The target is RelE from Pseudonocardiales, the mRNA-degrading endonuclease of a RelBE toxin-antitoxin system. The site is a face of beta strands and their flanking loops, where valines and leucines lie among polar side chains. A 73-residue minibinder meets it with two helices.

Target sequence: MPYAIDVGSVREVLGDLPRDALLALAEALEVVEESPWDGEPLVDRNPGGAVRTMSFGSRGLLTYVVLEQFHRVDVVQVHWAA

Starting binder: MSKKIKKIVKQILKFIKKLIKLLKEAGESKDDREDVKGLADKFLDFLEKFGVINKRTKKKLKTLFKIILSFFQ

Predicted complex (target, then binder):
Amino acid sequence: MPYAIDVGSVREVLGDLPRDALLALAEALEVVEESPWDGEPLVDRNPGGAVRTMSFGSRGLLTYVVLEQFHRVDVVQVHWAA
Amino acid sequence: MSKKIKKIVKQILKFIKKLIKLLKEAGESKDDREDVKGLADKFLDFLEKFGVINKRTKKKLKTLFKIILSFFQ
Repeated sequence: MPYAIDVGSVREVLGDLPRDALLALAEALEVVEESPWDGEPLVDRNPGGAVRTMSFGSRGLLTYVVLEQFHRVDVVQVHWAA
Repeated sequence: MSKKIKKIVKQILKFIKKLIKLLKEAGESKDDREDVKGLADKFLDFLEKFGVINKRTKKKLKTLFKIILSFFQ
């Protein structure tokens, strides 16, 4: 059962992304909703931590928190290194 | 400090505030400090990887955030 994705805290950033970044982000979020724990842990010293990261496209960084008790993922950061 | 560096510092502080808020909602434990410190480090590593900042600037900013976070938490 896929996780719910909440992008509310990054909505303004999404409006500033170029189209190819948005497409790549959408692909990354499909992966996250199916397998959020497959993202890399934010810190190596906390490999089981709920804060995960994932590269997207050629220049994107996505950081999110897995809220397992709610079967939901909240996105903290979206950045496109343009 | 340049205008670009000031923007980067403000972005990191914004991300840290968001992360702290979400971790409090999640009820996460004592590992929260590592995740907060890690957010600054991970973002700075990313910026250096893509040439936005050089290695010397990255090191200075990591030290700055280590100091800043010690004062607030």

At the outset, binder helix 1 lays Leu19 and Leu22 across target Val51, Val65 and Val76. Helix 2 runs from the target loop around Asn46 to a patch around target His79, which it covers with Phe43, Phe46 and Phe50.

All structures and binding outcomes here come from computation, not measurement. Each candidate mutates the baseline, the best binder so far, and is compared with it.

## Candidate 1: positions 19 and 34

With leucine 19 to phenylalanine and glutamate 34 to aspartate, the binder is predicted to bind more weakly, and the baseline stands. In the baseline, Leu19 sits against target Val51 and Val76, and Glu34 forms a salt bridge with target Arg45. The mutant cannot be placed reliably on the target. The ring may crowd the valines, or the shorter acid may fall short of the arginine.

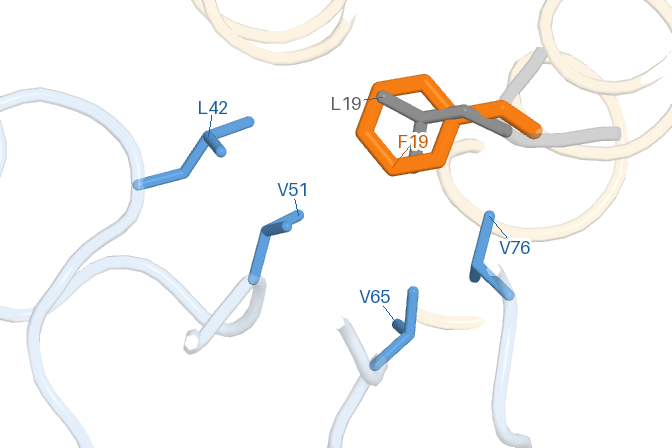
Leucine 19 to phenylalanine near target Val51, Val65 and Val76, with the old side chain gray, the new one orange and target residues blue. Dashes in these pictures mark polar contacts in a single prediction; a bond that most other predictions lack is treated as absent in the text.

## Candidate 2: positions 43 and 46

Changing phenylalanine 43 to tyrosine and phenylalanine 46 to isoleucine weakens predicted binding, so neither is kept. Binder Phe43 normally rests on target Gln77 and His79, while Phe46 spans target Gly60, Leu61, His79 and Ala81. Isoleucine may be unable to cover so broad a patch, but no trustworthy model of this complex emerges to check that against.

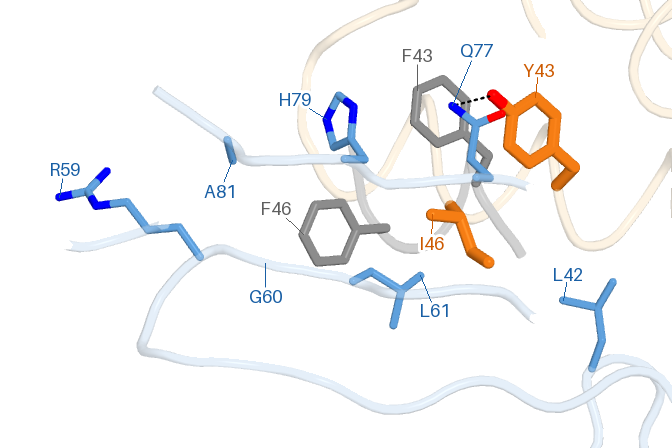
Phenylalanine 43 to tyrosine and phenylalanine 46 to isoleucine, with target Leu61, Gln77, His79 and Ala81.

## Candidate 3: position 43

Phenylalanine 43 to tyrosine, on its own, is predicted to bind about as tightly as the baseline and is not adopted. The ring stays against target Gln77 and His79 and adds a hydrogen bond to the histidine, while binder Glu34 loses its salt bridge. Since tyrosine is tolerated, the isoleucine at 46 is the likely liability in candidate 2.

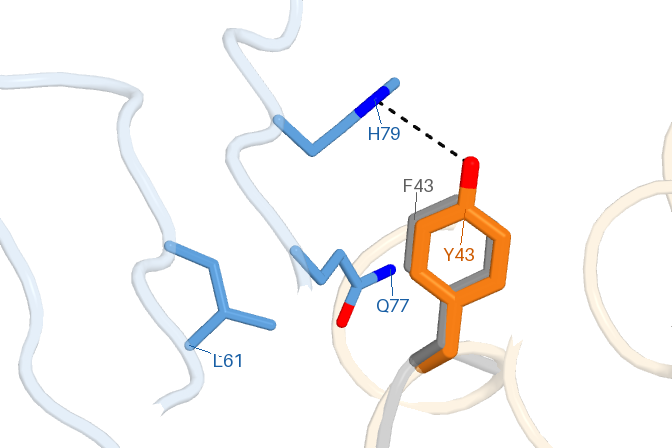
Phenylalanine 43 to tyrosine beside target Leu61, Gln77 and His79.

## Candidate 4: position 40

Alanine 40 to proline is predicted to bind more tightly and becomes the baseline. Neither residue at this helix 2 position makes lasting contact with the target. Over on helix 1, Lys18 gains a hydrogen bond to the backbone of target Val76, Leu23 meets target Val51 and Val65, and Glu25 no longer lies near the like charge of target Asp74. Contacts with target Ser9 and Asn46 loosen. Proline tends to bend a helix, so it may act indirectly by reseating the binder.

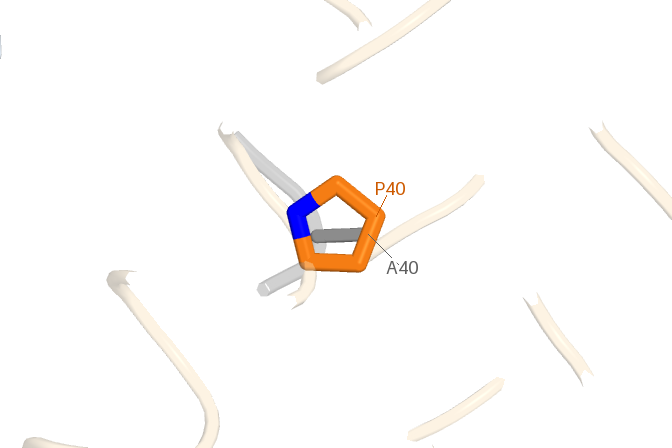
Alanine 40 to proline, with no target residue near enough to draw.

## Candidate 5: positions 15 and 46

Phenylalanine 15 to methionine with phenylalanine 46 to threonine is predicted to bind more weakly and is set aside. Binder Met15 still touches target Gln77. Thr46, however, reaches only target Leu61, where the ring also covered Arg59, Gly60, His79 and Ala81. The mutations are not separated, but the result fits candidate 2 in suggesting that a small, branched side chain suits this patch poorly.

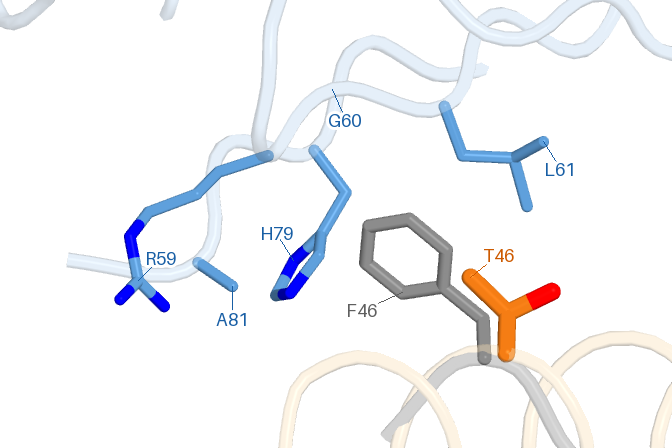
Phenylalanine 46 to threonine among target Arg59, Gly60, Leu61, His79 and Ala81.

## Candidate 6: positions 26 and 28

Mutating alanine 26 to asparagine and glutamate 28 to glutamine gives a binder predicted to bind far more tightly, and both carry forward. They sit at the end of helix 1 and in the following loop. Before and after, both lean on target Leu67 and hydrogen-bond to target Gln69, position 26 through its backbone. Binder Asp32 newly touches target Ala50, but the contacts hardly explain so large a gain.

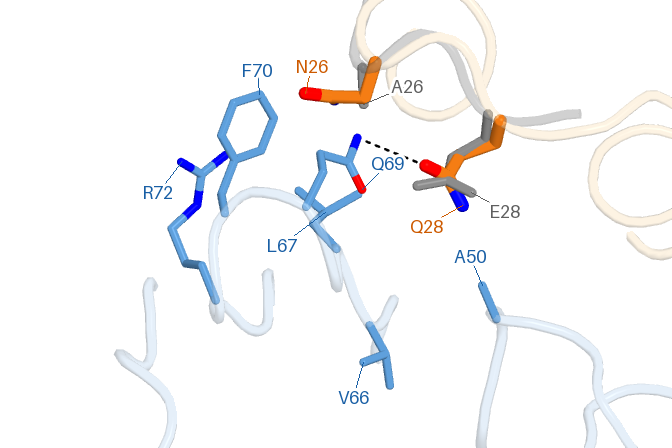
Alanine 26 to asparagine and glutamate 28 to glutamine near target Leu67, Gln69 and Phe70.

## Candidate 7: positions 19 and 47

Leucine 19 to alanine plus leucine 47 to arginine lowers the predicted affinity, and the baseline holds. Binder position 47 only grazes target His79 with either side chain. Ala19 loses hold of target Val51 and Val76, and the neighbouring Lys18 also parts from that Val76. Together with candidate 1, this suggests leucine is a good size for the valine patch, though burdens from the accompanying mutations cannot be excluded.

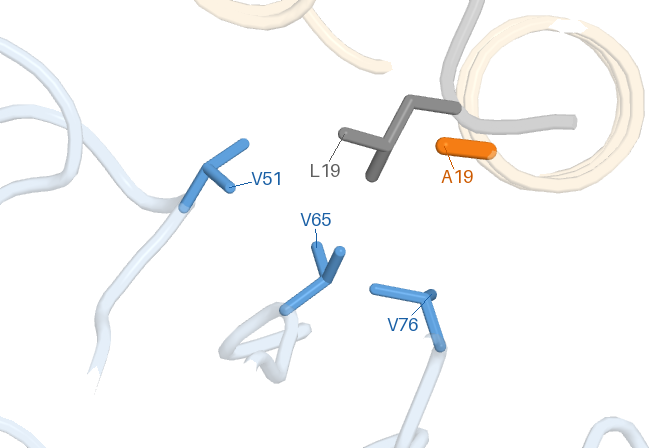
Leucine 19 to alanine opposite target Val51, Val65 and Val76.

## Candidate 8: positions 35 and 47

With aspartate 35 to proline and leucine 47 to methionine, the binder is predicted to bind far more weakly, and both are dropped. In the baseline, Asp35 lies against target Val43 and hydrogen-bonds to target Asn46, whereas Leu47 is peripheral. The mutant has no dependable docked structure. Proline is the natural suspect, since it removes the hydrogen-bonding group and may distort helix 2 right where it meets the target.

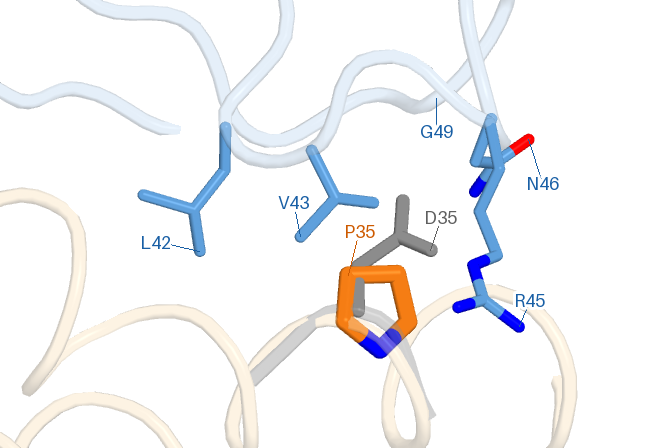
Aspartate 35 to proline beside target Val43, Arg45 and Asn46.

## Candidate 9: positions 15 and 31

Phenylalanine 15 to threonine and aspartate 31 to glutamate together tighten predicted binding, making a new baseline. Binder Thr15 keeps the contact with target Gln77, and the longer Glu31 settles against target Asn46, which aspartate only brushed. Binder Gln11 gains a hydrogen bond to target His79 as Phe46 leaves that histidine, and binder Leu39 meets target Leu42. Both new side chains plausibly suit their polar partners, and either could be responsible.

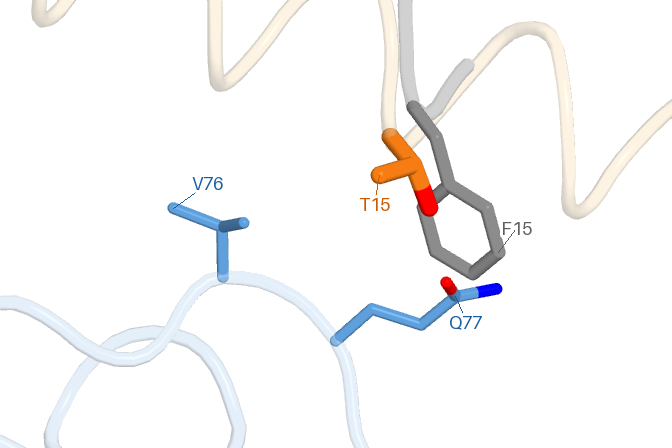
Phenylalanine 15 to threonine next to target Val76 and Gln77.

## Candidate 10: positions 32 and 36

Aspartate 32 to methionine with valine 36 to arginine is predicted to bind more weakly and goes no further. Binder Asp32 hydrogen-bonds to the backbone of target Ala50 and Val36 skims target Leu42, but neither replacement holds a contact. Binder Lys30 and Glu31 find new partners nearby, while Lys18 loses its hydrogen bonds to target Ser9 and Val76. The binder seems to shift, giving up more than it gains.

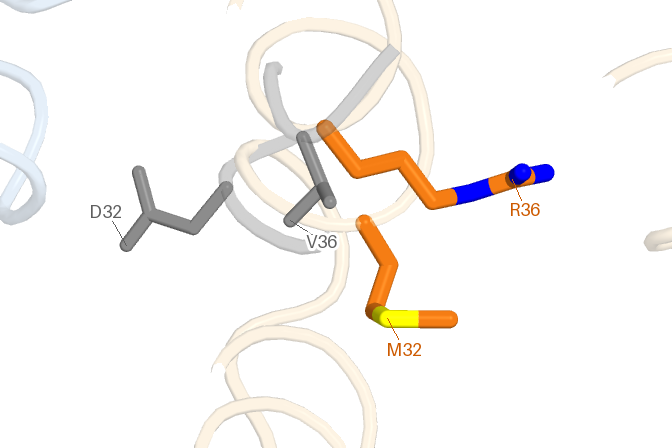
Aspartate 32 to methionine and valine 36 to arginine, with the old binder overlaid on the new pose and no target residue near enough to draw.

## Candidate 11: positions 43 and 50

Phenylalanine 43 to tyrosine and phenylalanine 50 to methionine leave predicted binding essentially unchanged, so the baseline stays. Binder Tyr43 again hydrogen-bonds to target His79, but Gln11 loses its own bond there, perhaps an even trade. Binder Met50 gives up target Ser58 yet still touches Arg59 and Ala81, and its backbone keeps the hydrogen bond to that arginine.

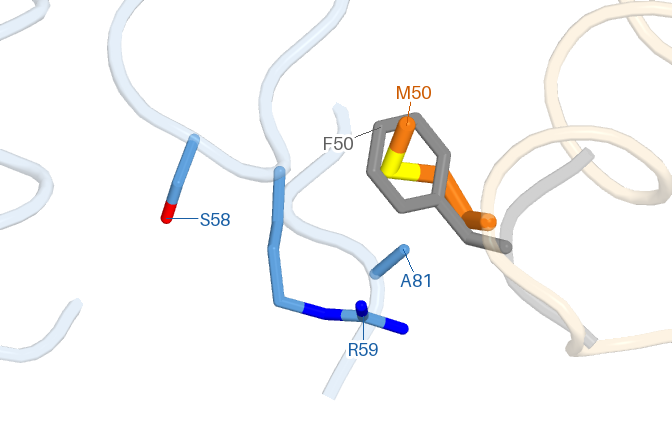
Phenylalanine 50 to methionine with target Ser58, Arg59 and Ala81.

## Candidate 12: positions 11 and 50

Pairing glutamine 11 to glutamate with phenylalanine 50 to methionine gives a binder predicted to bind more tightly, and it becomes the baseline. Met50 behaves as it does in candidate 11. On helix 1, Glu11 lies against target His79 and hydrogen-bonds to both it and Gln77, where glutamine reached only the histidine. A carboxylate can accept bonds from both, so the comparison points toward Glu11, although it is not tested alone.

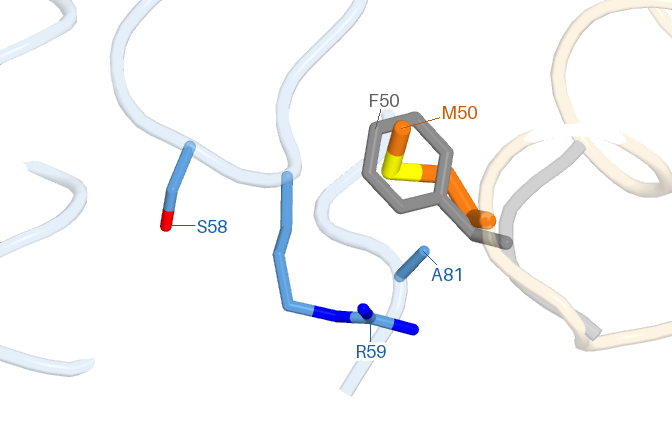
Phenylalanine 50 to methionine beside target Ser58, Arg59 and Ala81.

## Candidate 13: positions 35 and 50

Aspartate 35 to phenylalanine and methionine 50 to tryptophan weaken predicted binding and are discarded. Both touch more of the target, Phe35 adding target Arg45 and Trp50 adding target Ser58. But position 35 loses its hydrogen bond to target Asn46, binder Gln28 loses its bond to target Gln69, and binder Asp32 no longer nestles against target Ala50. Extra bulk apparently fails to repay those losses.

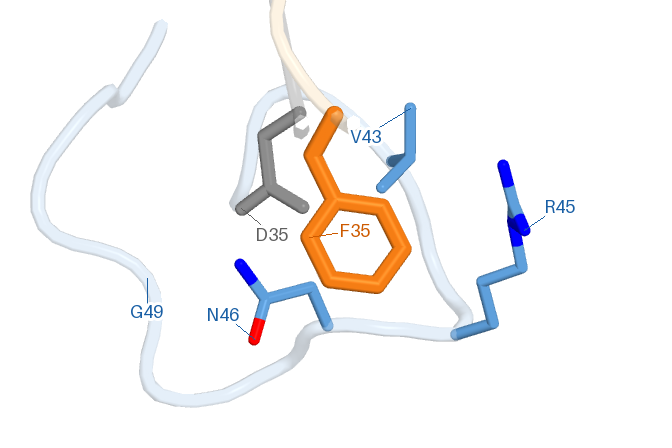
Aspartate 35 to phenylalanine near target Val43, Arg45 and Asn46.

## Candidate 14: positions 13 and 22

Leucine 13 to threonine with leucine 22 to threonine is predicted to bind much like the baseline, which is retained. Binder position 13 stays off the interface, and Thr22 touches target Val65 and Asp74 as leucine does. Binder Asn26 gains a hydrogen bond to target Arg72 while Lys18 loses its bond to the backbone of target Val76, changes that may cancel.

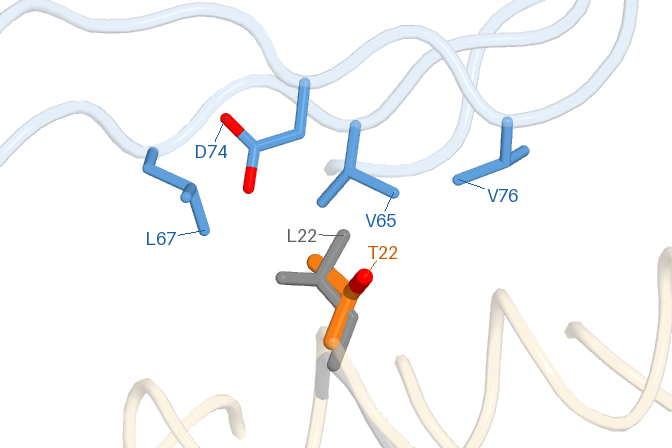
Leucine 22 to threonine facing target Val65, Leu67, Asp74 and Val76.

## Candidate 15: positions 13 and 39

Combining leucine 13 to threonine with leucine 39 to phenylalanine makes no clear difference to predicted binding, and neither is kept. Binder Thr13 again finds no partner. Phe39, on helix 2, keeps target Leu42 and extends to target Thr63 and Gln77, a wider footprint with no evident benefit.

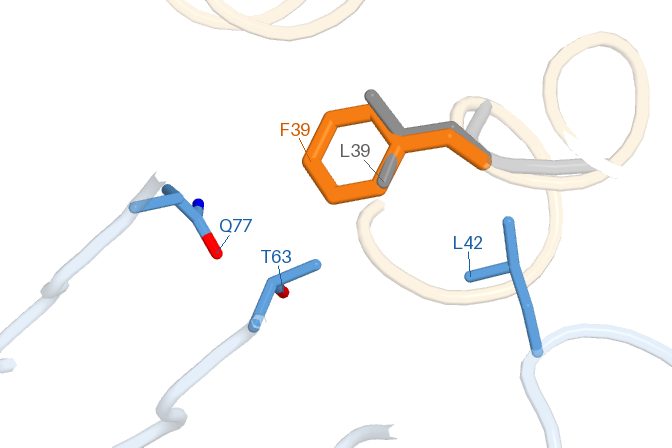
Leucine 39 to phenylalanine with target Leu42, Thr63 and Gln77.

## Candidate 16: positions 20 and 22

With isoleucine 20 to tyrosine and leucine 22 to threonine, predicted affinity stays level and the baseline remains. Neither side chain at binder position 20 engages the target. Thr22 keeps target Val65 and Asp74, and the hydrogen-bond exchange of candidate 14 recurs, suggesting it follows from the threonine. This partly polar spot seems to accept either residue.

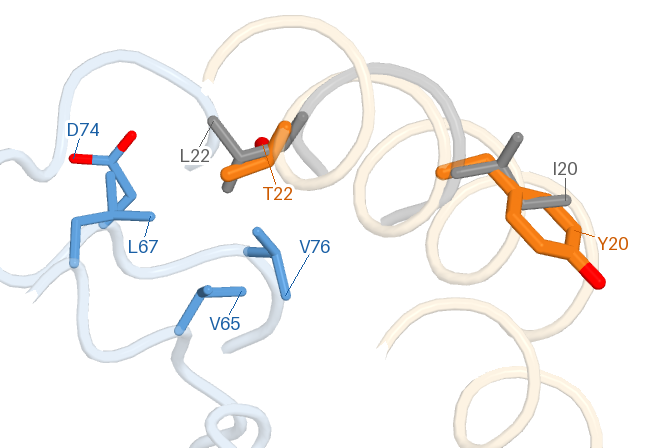
Isoleucine 20 to tyrosine and leucine 22 to threonine, with target Val65, Leu67, Asp74 and Val76.

## Candidate 17: positions 4 and 39

Lysine 4 to leucine with leucine 39 to phenylalanine is predicted to bind about as tightly as before and is not taken up. Binder position 4, early in helix 1, makes no lasting contact either way. Phe39 again reaches beyond target Leu42 to Thr63 and Gln77, polar residues that may offer a hydrophobic ring little.

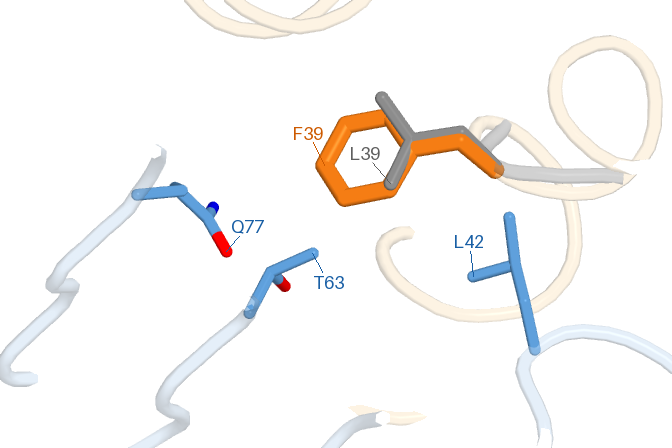
Leucine 39 to phenylalanine beside target Leu42, Thr63 and Gln77.

## The final design and what the target wants

The best design is candidate 12, predicted to bind far more tightly than the start. It carries Glu11, Thr15, Asn26, Gln28, Glu31, Pro40 and Met50, accumulated through candidates 4, 6, 9 and 12.

Final binder: MSKKIKKIVKEILKTIKKLIKLLKENGQSKEDREDVKGLPDKFLDFLEKMGVINKRTKKKLKTLFKIILSFFQ

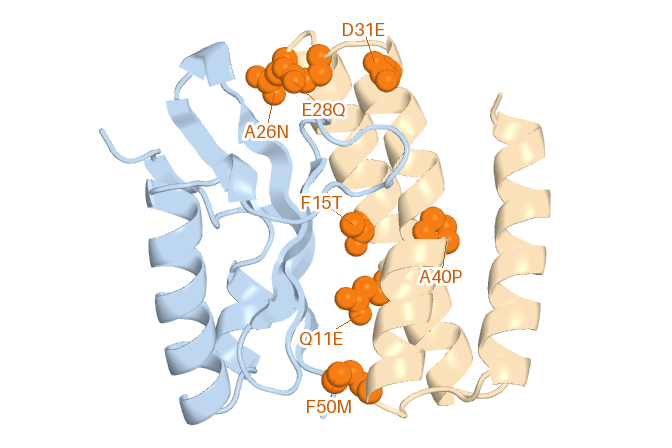
The final complex, with the target pale blue, the binder pale orange and side chains that differ from the start as orange spheres.

The predictions favor well-fitted hydrophobic side chains on the strands: binder Leu19 on target Val51 and Val76, and Phe46 across target Arg59, Gly60, Leu61 and Ala81. Either phenylalanine or tyrosine serves at binder position 43.

Around these they favor polar partners: binder Glu11 and Thr15 by target Gln77 and His79, binder Asn26 and Gln28 by target Leu67 and Gln69, and binder Glu31, Asp32 and Asp35 along the target's Asn46 to Ala50 loop. Binder Lys18 and Lys42 add polar contacts but are never varied. Proline at 40 helps without touching the target.

The predictions argue against resizing binder position 19, shrinking 46, or trading the aspartates at 32 and 35 for nonpolar residues, although these lessons rest on paired mutations. Positions 22, 39 and 50 tolerate some change, but added bulk at 39 or 50 brings no predicted gain in binding.